Client: How does a small binder grip a site where exposed aromatic rings, methionines and prolines lie among charged side chains and open backbone? The target is a DUF899 domain-containing protein from Aerococcaceae.

Target sequence: MSHIDDEIRELSLELYQTYTKLQELKKQKEPQPVKNYEFLTENHKPIHLLDMFKDQDYMIVIHNMGGKCSWCTAWADGFSGIYPLISKEAAFYVSSPDSPEQQAVIKSERGWQFPMVSIAESRFTKDMGFQEGTSYFPGLSVFVKNADETISRINSAPIGPSDQFGVLWHLYDLLPNNPMS

Starting minibinder: QSPEVRFNVTYYAAQIIERFKGKTGNPPFRKVVQKLEDYKKSGKDDKSFKELAKAVQDFFQSPLP

Co-folded model of the target and the binder:
């Protein structure tokens, strides 16, 4: 076994340990109270943030930049693939500034399995820290439905081209002729 | 601008620059590099931040490599 293989194994364990520490710190953040924002679904139905939980205590909302963002589409393709597993444990929505009609089209074209909400008419994305003026940014927020039916955000993260939320980039990094480098 | 959005925008810029530093011929990439530099030189003022934010959005709206 080469010394390179040993170094790879050691660094891989350190990376995992650092990742675990980061996740533990995120769990220690104070919950942030949030409003019960109102949206339209891709089917033009009104829905409130609280209603999106359904019978779940937790919810993940992806902040997708909309159909002009090819990166966001690639991330959403990945989330769609694991949605049947996630939905057993938490409510899961993809939000974007696209109109309900645009969302219905892209969802149909991509075969996305998750429900969507349009946030174009809401301050939600700005208040969550994923919008600046007319510019939108990819990320996620995690919410809890409190016992008194108020809502808190308990976690959030940006979604970037080199992080853990996109498996595609990590697979490309293993190819000798990396398409993204 | 909230501290969160400022962190997120600089986080994207840093990741874009590190992952694509060999793509000097890519206009959206070069714009992110230039606007991050401008932002740092300005002492992180609001105007340069908004320009950086736009450059980051433009990069994500460019074609996937």
């Amino acid at each position: 076994m080469s010394h390179i293989d040993d170094e790879i194994r050691e660094l891989s364990l350190e990376l995992y340990q650092t990742y675990t520490k980061l996740q533990e710190l995120k769990k220690q953040k104070e919950p942030q109270p949030v409003k019960n924002y109102e949206f339209l679904t891709e089917n033009h139905k009104p829905i409130h943030l609280l209603d999106m939980f359904k019978d779940q205590d937790y919810m993940i909302v992806i902040h997708n930049m909309g159909g002009k963002c090819s990166w966001c589409t690639a991330w959403a393709d990945g989330f769609s693939g694991i949605y049947p597993l996630i939905s057993k444990e938490a409510a899961f929505y993809v939000s974007s500034p696209d109109s309900p009609e645009q969302q219905a089209v892209i969802k149909s074209e991509r075969g996305w399995q998750f429900p969507m909400v349009s946030i174009a008419e809401s301050r939600f994305t700005k208040d969550m820290g994923f919008q600046e003026g007319t510019s939108y940014f990819p990320g996620l927020s995690v919410f809890v439905k409190n016992a008194d039916e108020t809502i808190s955000r308990i976690n959030s993260a940006p979604i970037g081209p080199s992080d853990q939320f996109g498996v595609l980039w990590h697979l490309y990094d293993l190819l000798p002729n990396n398409p993204m480098s | 601008q909230s501290p969160e959005v400022r962190f997120n925008v600089t986080y994207y810029a840093a990741q874009i620059i590190e992952r694509f530093k060999g793509k000097t011929g890519n206009p959206p990439f070069r714009k992110v590099v230039q606007k991050l530099e401008d932002y740092k030189k300005s002492g992180k003022d609001d105007k340069s931040f908004k320009e950086l934010a736009k450059a980051v959005q433009d990069f994500f709206q460019s074609p996937l490599p």

Consultant: It has to cover the greasy surfaces without stranding polar groups that give up their water. Every structure and binding outcome here is a computed prediction, with no assay behind it.

Client: What do Q61M and S62A do, near the end of the binder's third helix?

Consultant: Predicted affinity holds about level, so the start remains the working design. Gln61 meets the target's Lys68, and methionine also reaches Met65 and Cys69. However, binder residues 62 and 64 lose their backbone hydrogen bonds to the target's Ser70. Gains and losses may cancel.

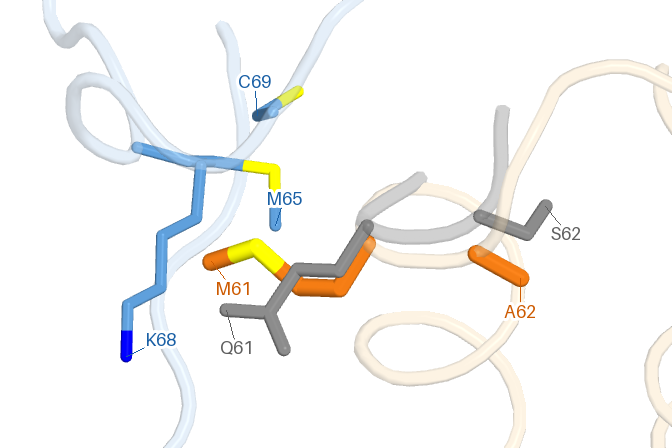
Q61M and S62A beside target Met65, Lys68 and Cys69, with old side chains gray, new ones orange and target residues blue. In every panel, a dashed line is a polar contact in that particular model; the text follows the consensus of the predictions, so the two can differ.

Client: What about Y12L in the first helix, with Q57N in the third?

Consultant: The pair is predicted to improve binding, and becomes the working design. Leucine keeps tyrosine's contacts with the target's Phe137, Pro138 and Pro158, though not its hydrogen bond to the Pro138 backbone. Asn57, like the longer glutamine, touches target Met65 and Ser135 and bonds to the Tyr136 backbone. The contacts don't explain the gain.

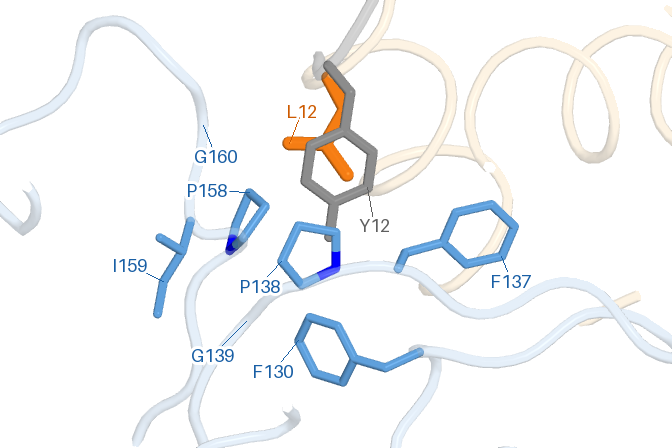
Y12L near target Phe137, Pro138 and Pro158.

Client: And Q61M with L64P, in the binder's tail?

Consultant: Predicted affinity rises, and both changes join the working design. Gln61 only grazes the target's Met65, Lys68 and Cys69, whereas flexible, nonpolar methionine settles against them. Proline keeps leucine's contact with target Trp71 and adds Met180. Broader hydrophobic cover plausibly helps, though neither change can take sole credit.

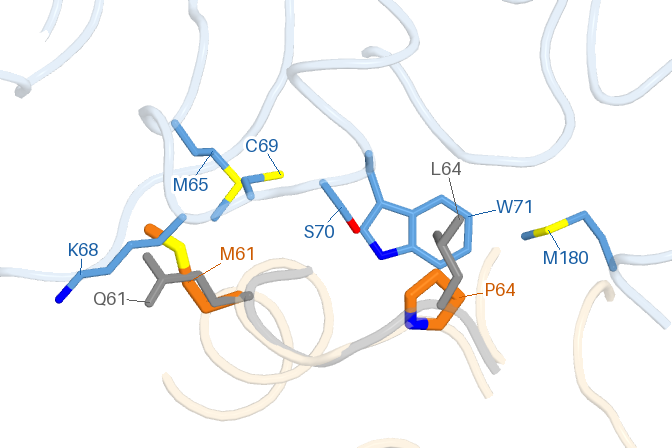
L64P and Q61M with target Met65, Lys68, Cys69, Trp71 and Met180.

Client: How do F59N and F60T fare in the third helix?

Consultant: They are expected to reduce affinity, so neither is kept. Phe59 rests against the target's Trp71, which asparagine hardly reaches. Phe60 spans target Met65, Trp71, Trp75, Pro138 and Pro161, while threonine retains only Met65 and Trp71. Small polar groups seem poor replacements for rings here.

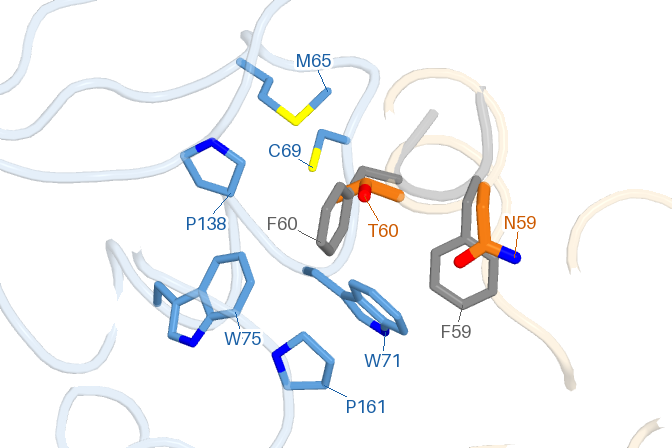
F60T and F59N near target Met65, Trp71, Trp75 and Pro161.

Client: Suppose F60V comes with K23E, in the loop after the first helix?

Consultant: That design is predicted to bind worse and is set aside. Valine is nonpolar, yet lets go of the target's Trp75, Pro138 and Pro161, suggesting that reach matters. Glu23 also loses the hydrogen bond that lysine makes to the backbone of target Ser181.

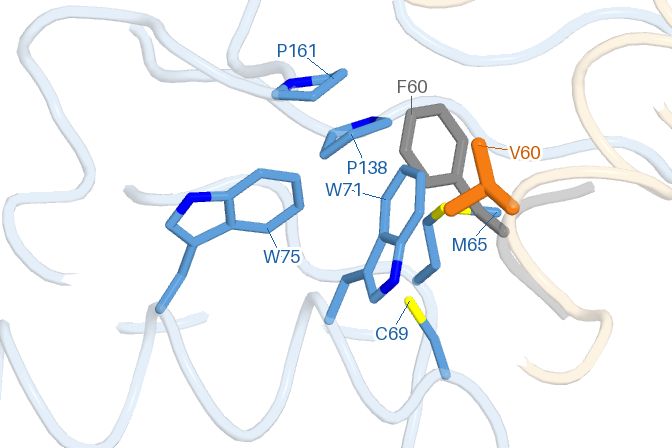
F60V near target Trp71, Trp75, Pro138 and Pro161.

Client: What happens with N8I in the first helix and A53H in the third?

Consultant: Predicted affinity falls sharply, and the working design stands. Asn8 hydrogen-bonds to the target's Gly129 backbone and touches Phe130 and Pro158. Isoleucine meets Phe130 and Phe137 but cannot make that bond. Histidine adds target Ser135 to alanine's contacts with Glu132 and Phe137. An unpartnered backbone group or crowding at position 53 could be responsible.

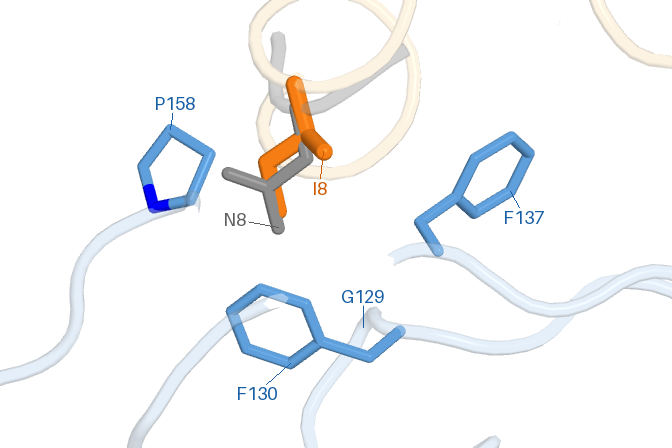
N8I among target Gly129, Phe130, Phe137 and Pro158.

Client: And E4A with L12F, both in the first helix?

Consultant: These are predicted to impair binding and are dropped. Alanine gives up Glu4's salt bridge with the target's Arg153 and hydrogen bond to Ser156. Leu12 now rests on target Pro158, and phenylalanine extends to Phe137 and Pro138, but that extra cover apparently cannot offset the polar losses.

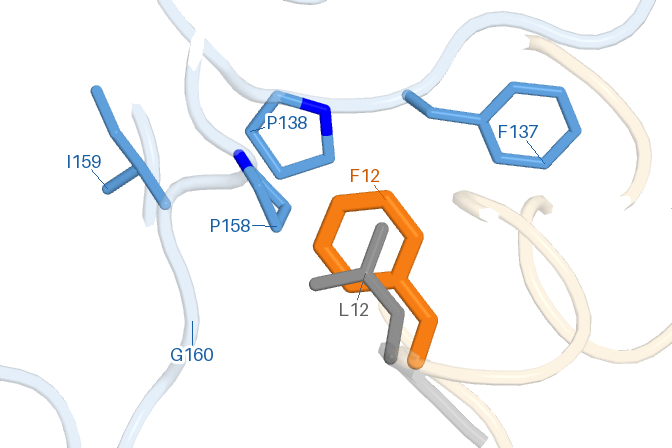
L12F beside target Phe137, Pro138 and Pro158.

Client: What of F60H and M61V?

Consultant: Affinity is predicted to fall, so Phe60 and Met61 stay. Histidine's smaller, more polar ring gains the target's Cys69 but loses Trp75 and Pro161. Valine keeps only Lys68 of methionine's partners. Both probably leave this hydrophobic patch less well covered.

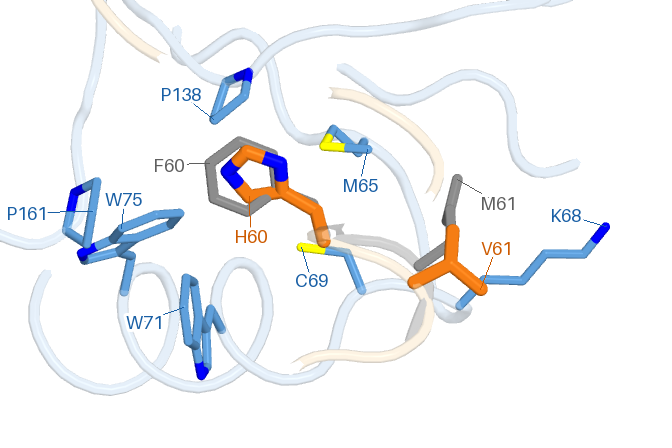
F60H and M61V near target Met65, Lys68, Cys69 and Trp75.

Client: How about F60I with Q15L in the first helix?

Consultant: The combination is expected to reduce affinity and is not carried forward. Leu15 touches the target's Gly160 just as glutamine does. Isoleucine holds target Met65, Trp71 and Pro138 but misses Trp75 and Pro161, which makes position 60 the likelier cause.

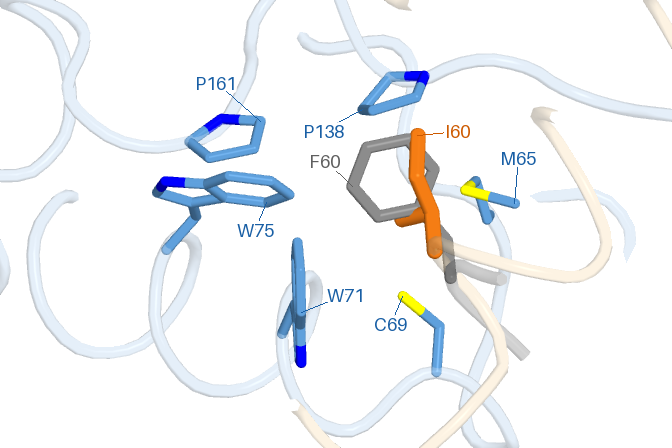
F60I near target Met65, Trp71, Trp75, Pro138 and Pro161.

Client: What do E4K and, in the third helix, V56S do?

Consultant: They are predicted to impair binding, leaving the working design as it is. Lys4 finds a hydrogen bond to the target's Gln32, but loses the Ser156 bond and puts positive charge beside Arg153, where glutamate forms a salt bridge. Serine largely abandons Val56's contact with target Phe137. Either could hurt.

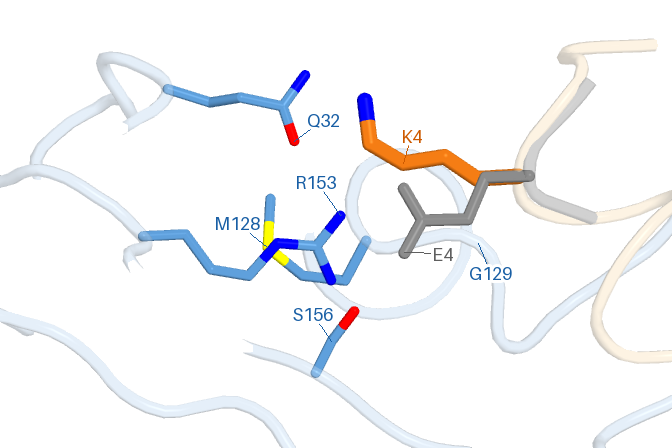
E4K with target Gln32, Arg153 and Ser156.

Client: And V5I in the first helix, with P64E?

Consultant: Predicted affinity is essentially unchanged, and neither is adopted. Isoleucine adds the target's Phe130 to valine's contacts with Gly129 and Phe137. Glutamate lies against target Trp71 and Met180 as proline does, so proline may not be essential there.

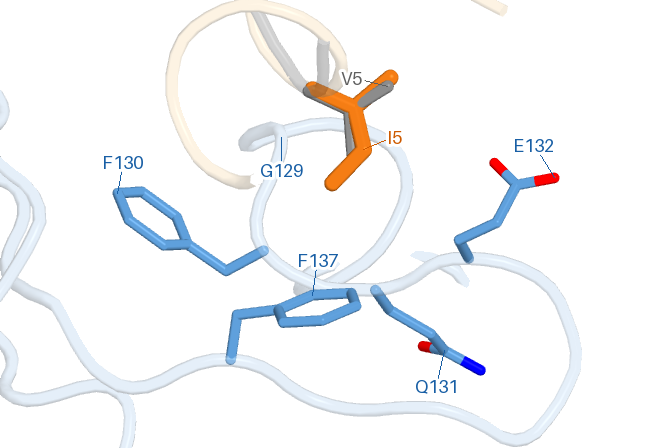
V5I beside target Gly129, Phe130 and Phe137.

Client: What about N8S with V56A?

Consultant: This design is predicted to bind far worse and is discarded. Serine, though polar, seems too short to keep Asn8's bond to the target's Gly129, and only skims Phe130 and Pro158. Ala56 loses valine's hold on target Phe137. Both steep falls involve replacing Asn8, though never alone.

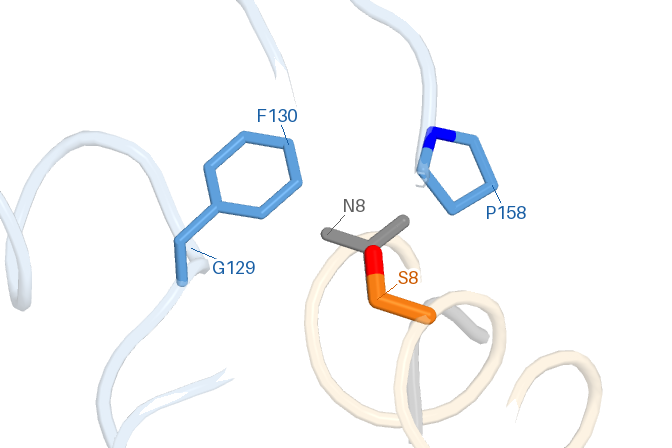
N8S near target Gly129, Phe130 and Pro158.

Client: What if Q15M accompanies F60I?

Consultant: Predicted affinity falls, so both are left behind. Met15 adds the target's Pro161 to glutamine's Gly160 contact, and Ile60 gains a backbone hydrogen bond to target Trp71. Yet isoleucine again lacks phenylalanine's reach to Trp75 and Pro161, which may outweigh those gains.

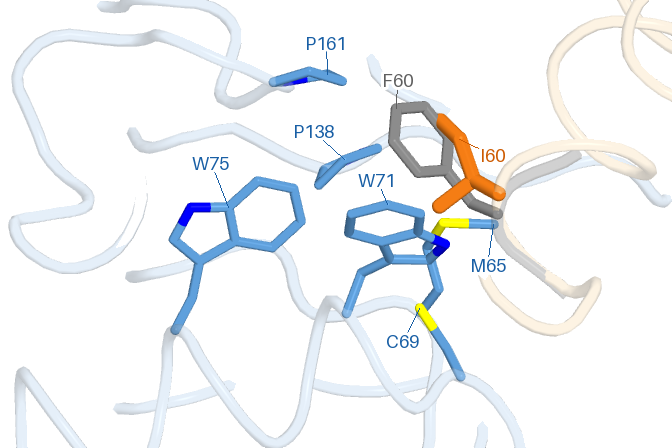
F60I with target Trp71, Trp75 and Pro161.

Client: And K23H with P27K, in the second helix?

Consultant: Expected affinity stays much the same, as does the working design. Histidine preserves lysine's hydrogen bond to the target's Ser181 backbone, with less contact besides. Neither proline nor lysine at position 27 engages the target consistently.

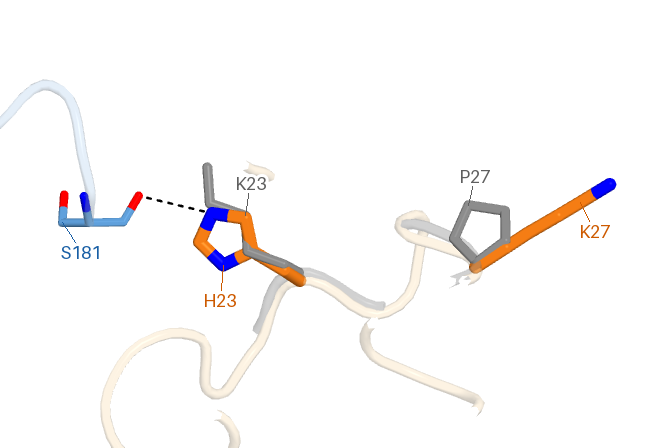
K23H and P27K, with target Ser181.

Client: What comes of R19A and F20L in the first helix?

Consultant: Binding is predicted to be about equal, and they are not retained. Ala19 still touches the target's Pro161 but forfeits arginine's salt bridge with Asp173. Leu20 keeps phenylalanine's contact with target Trp71 and trades Pro161 for Trp169. The bridge may contribute little, or leucine may compensate.

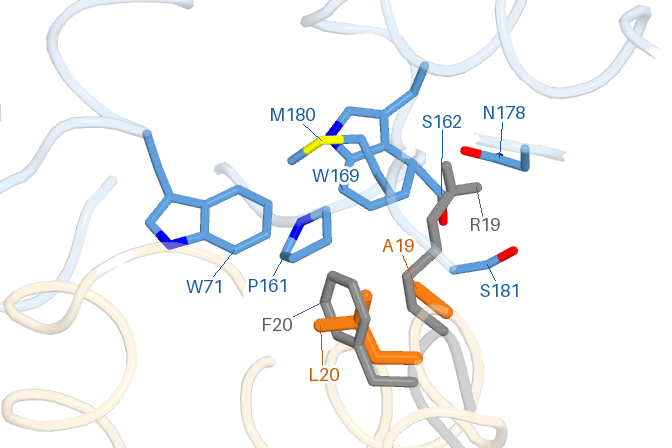
R19A and F20L near target Trp71, Pro161 and Trp169.

Client: Which design is best overall, and what does this target want?

Consultant: The working design carrying Y12L, Q57N, Q61M and L64P is predicted to bind better than the start, with a confidently modelled interface.

Final sequence: QSPEVRFNVTYLAAQIIERFKGKTGNPPFRKVVQKLEDYKKSGKDDKSFKELAKAVNDFFMSPPP

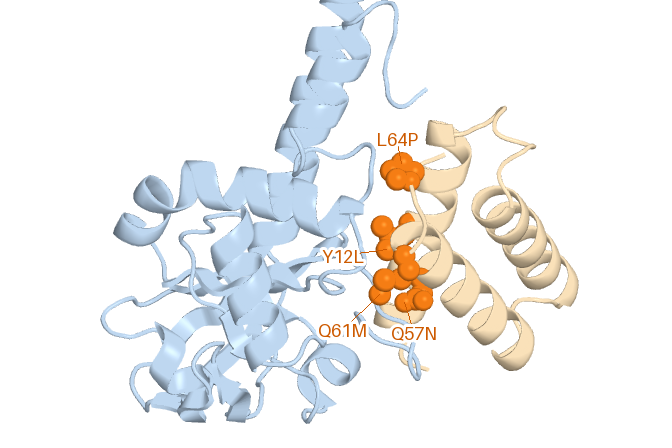
The final complex, with the target pale blue, the binder pale orange and side chains that differ from the start as orange spheres.

Consultant: Because the changes come in pairs, each position's role is an inference. The predictions favor a large nonpolar ring at binder position 60, spanning the target's Met65, Trp71, Trp75, Pro138 and Pro161, flanked by Phe59 against Trp71 and Met61 along Met65, Lys68 and Cys69. They also favor the binder's Asn8 bonding to the Gly129 backbone, Glu4 facing Arg153 and Ser156, and Val56 covering Phe137. The binder's Leu12, Asn57 and Pro64 suit this arrangement, while positions 5, 19, 20, 27 and 64 appear tolerant, as does 23 if its hydrogen bond survives.

The predictions argue against smaller or polar side chains at 60, losing the hydrogen bond at 8, removing or reversing the charge at 4, and shrinking 56.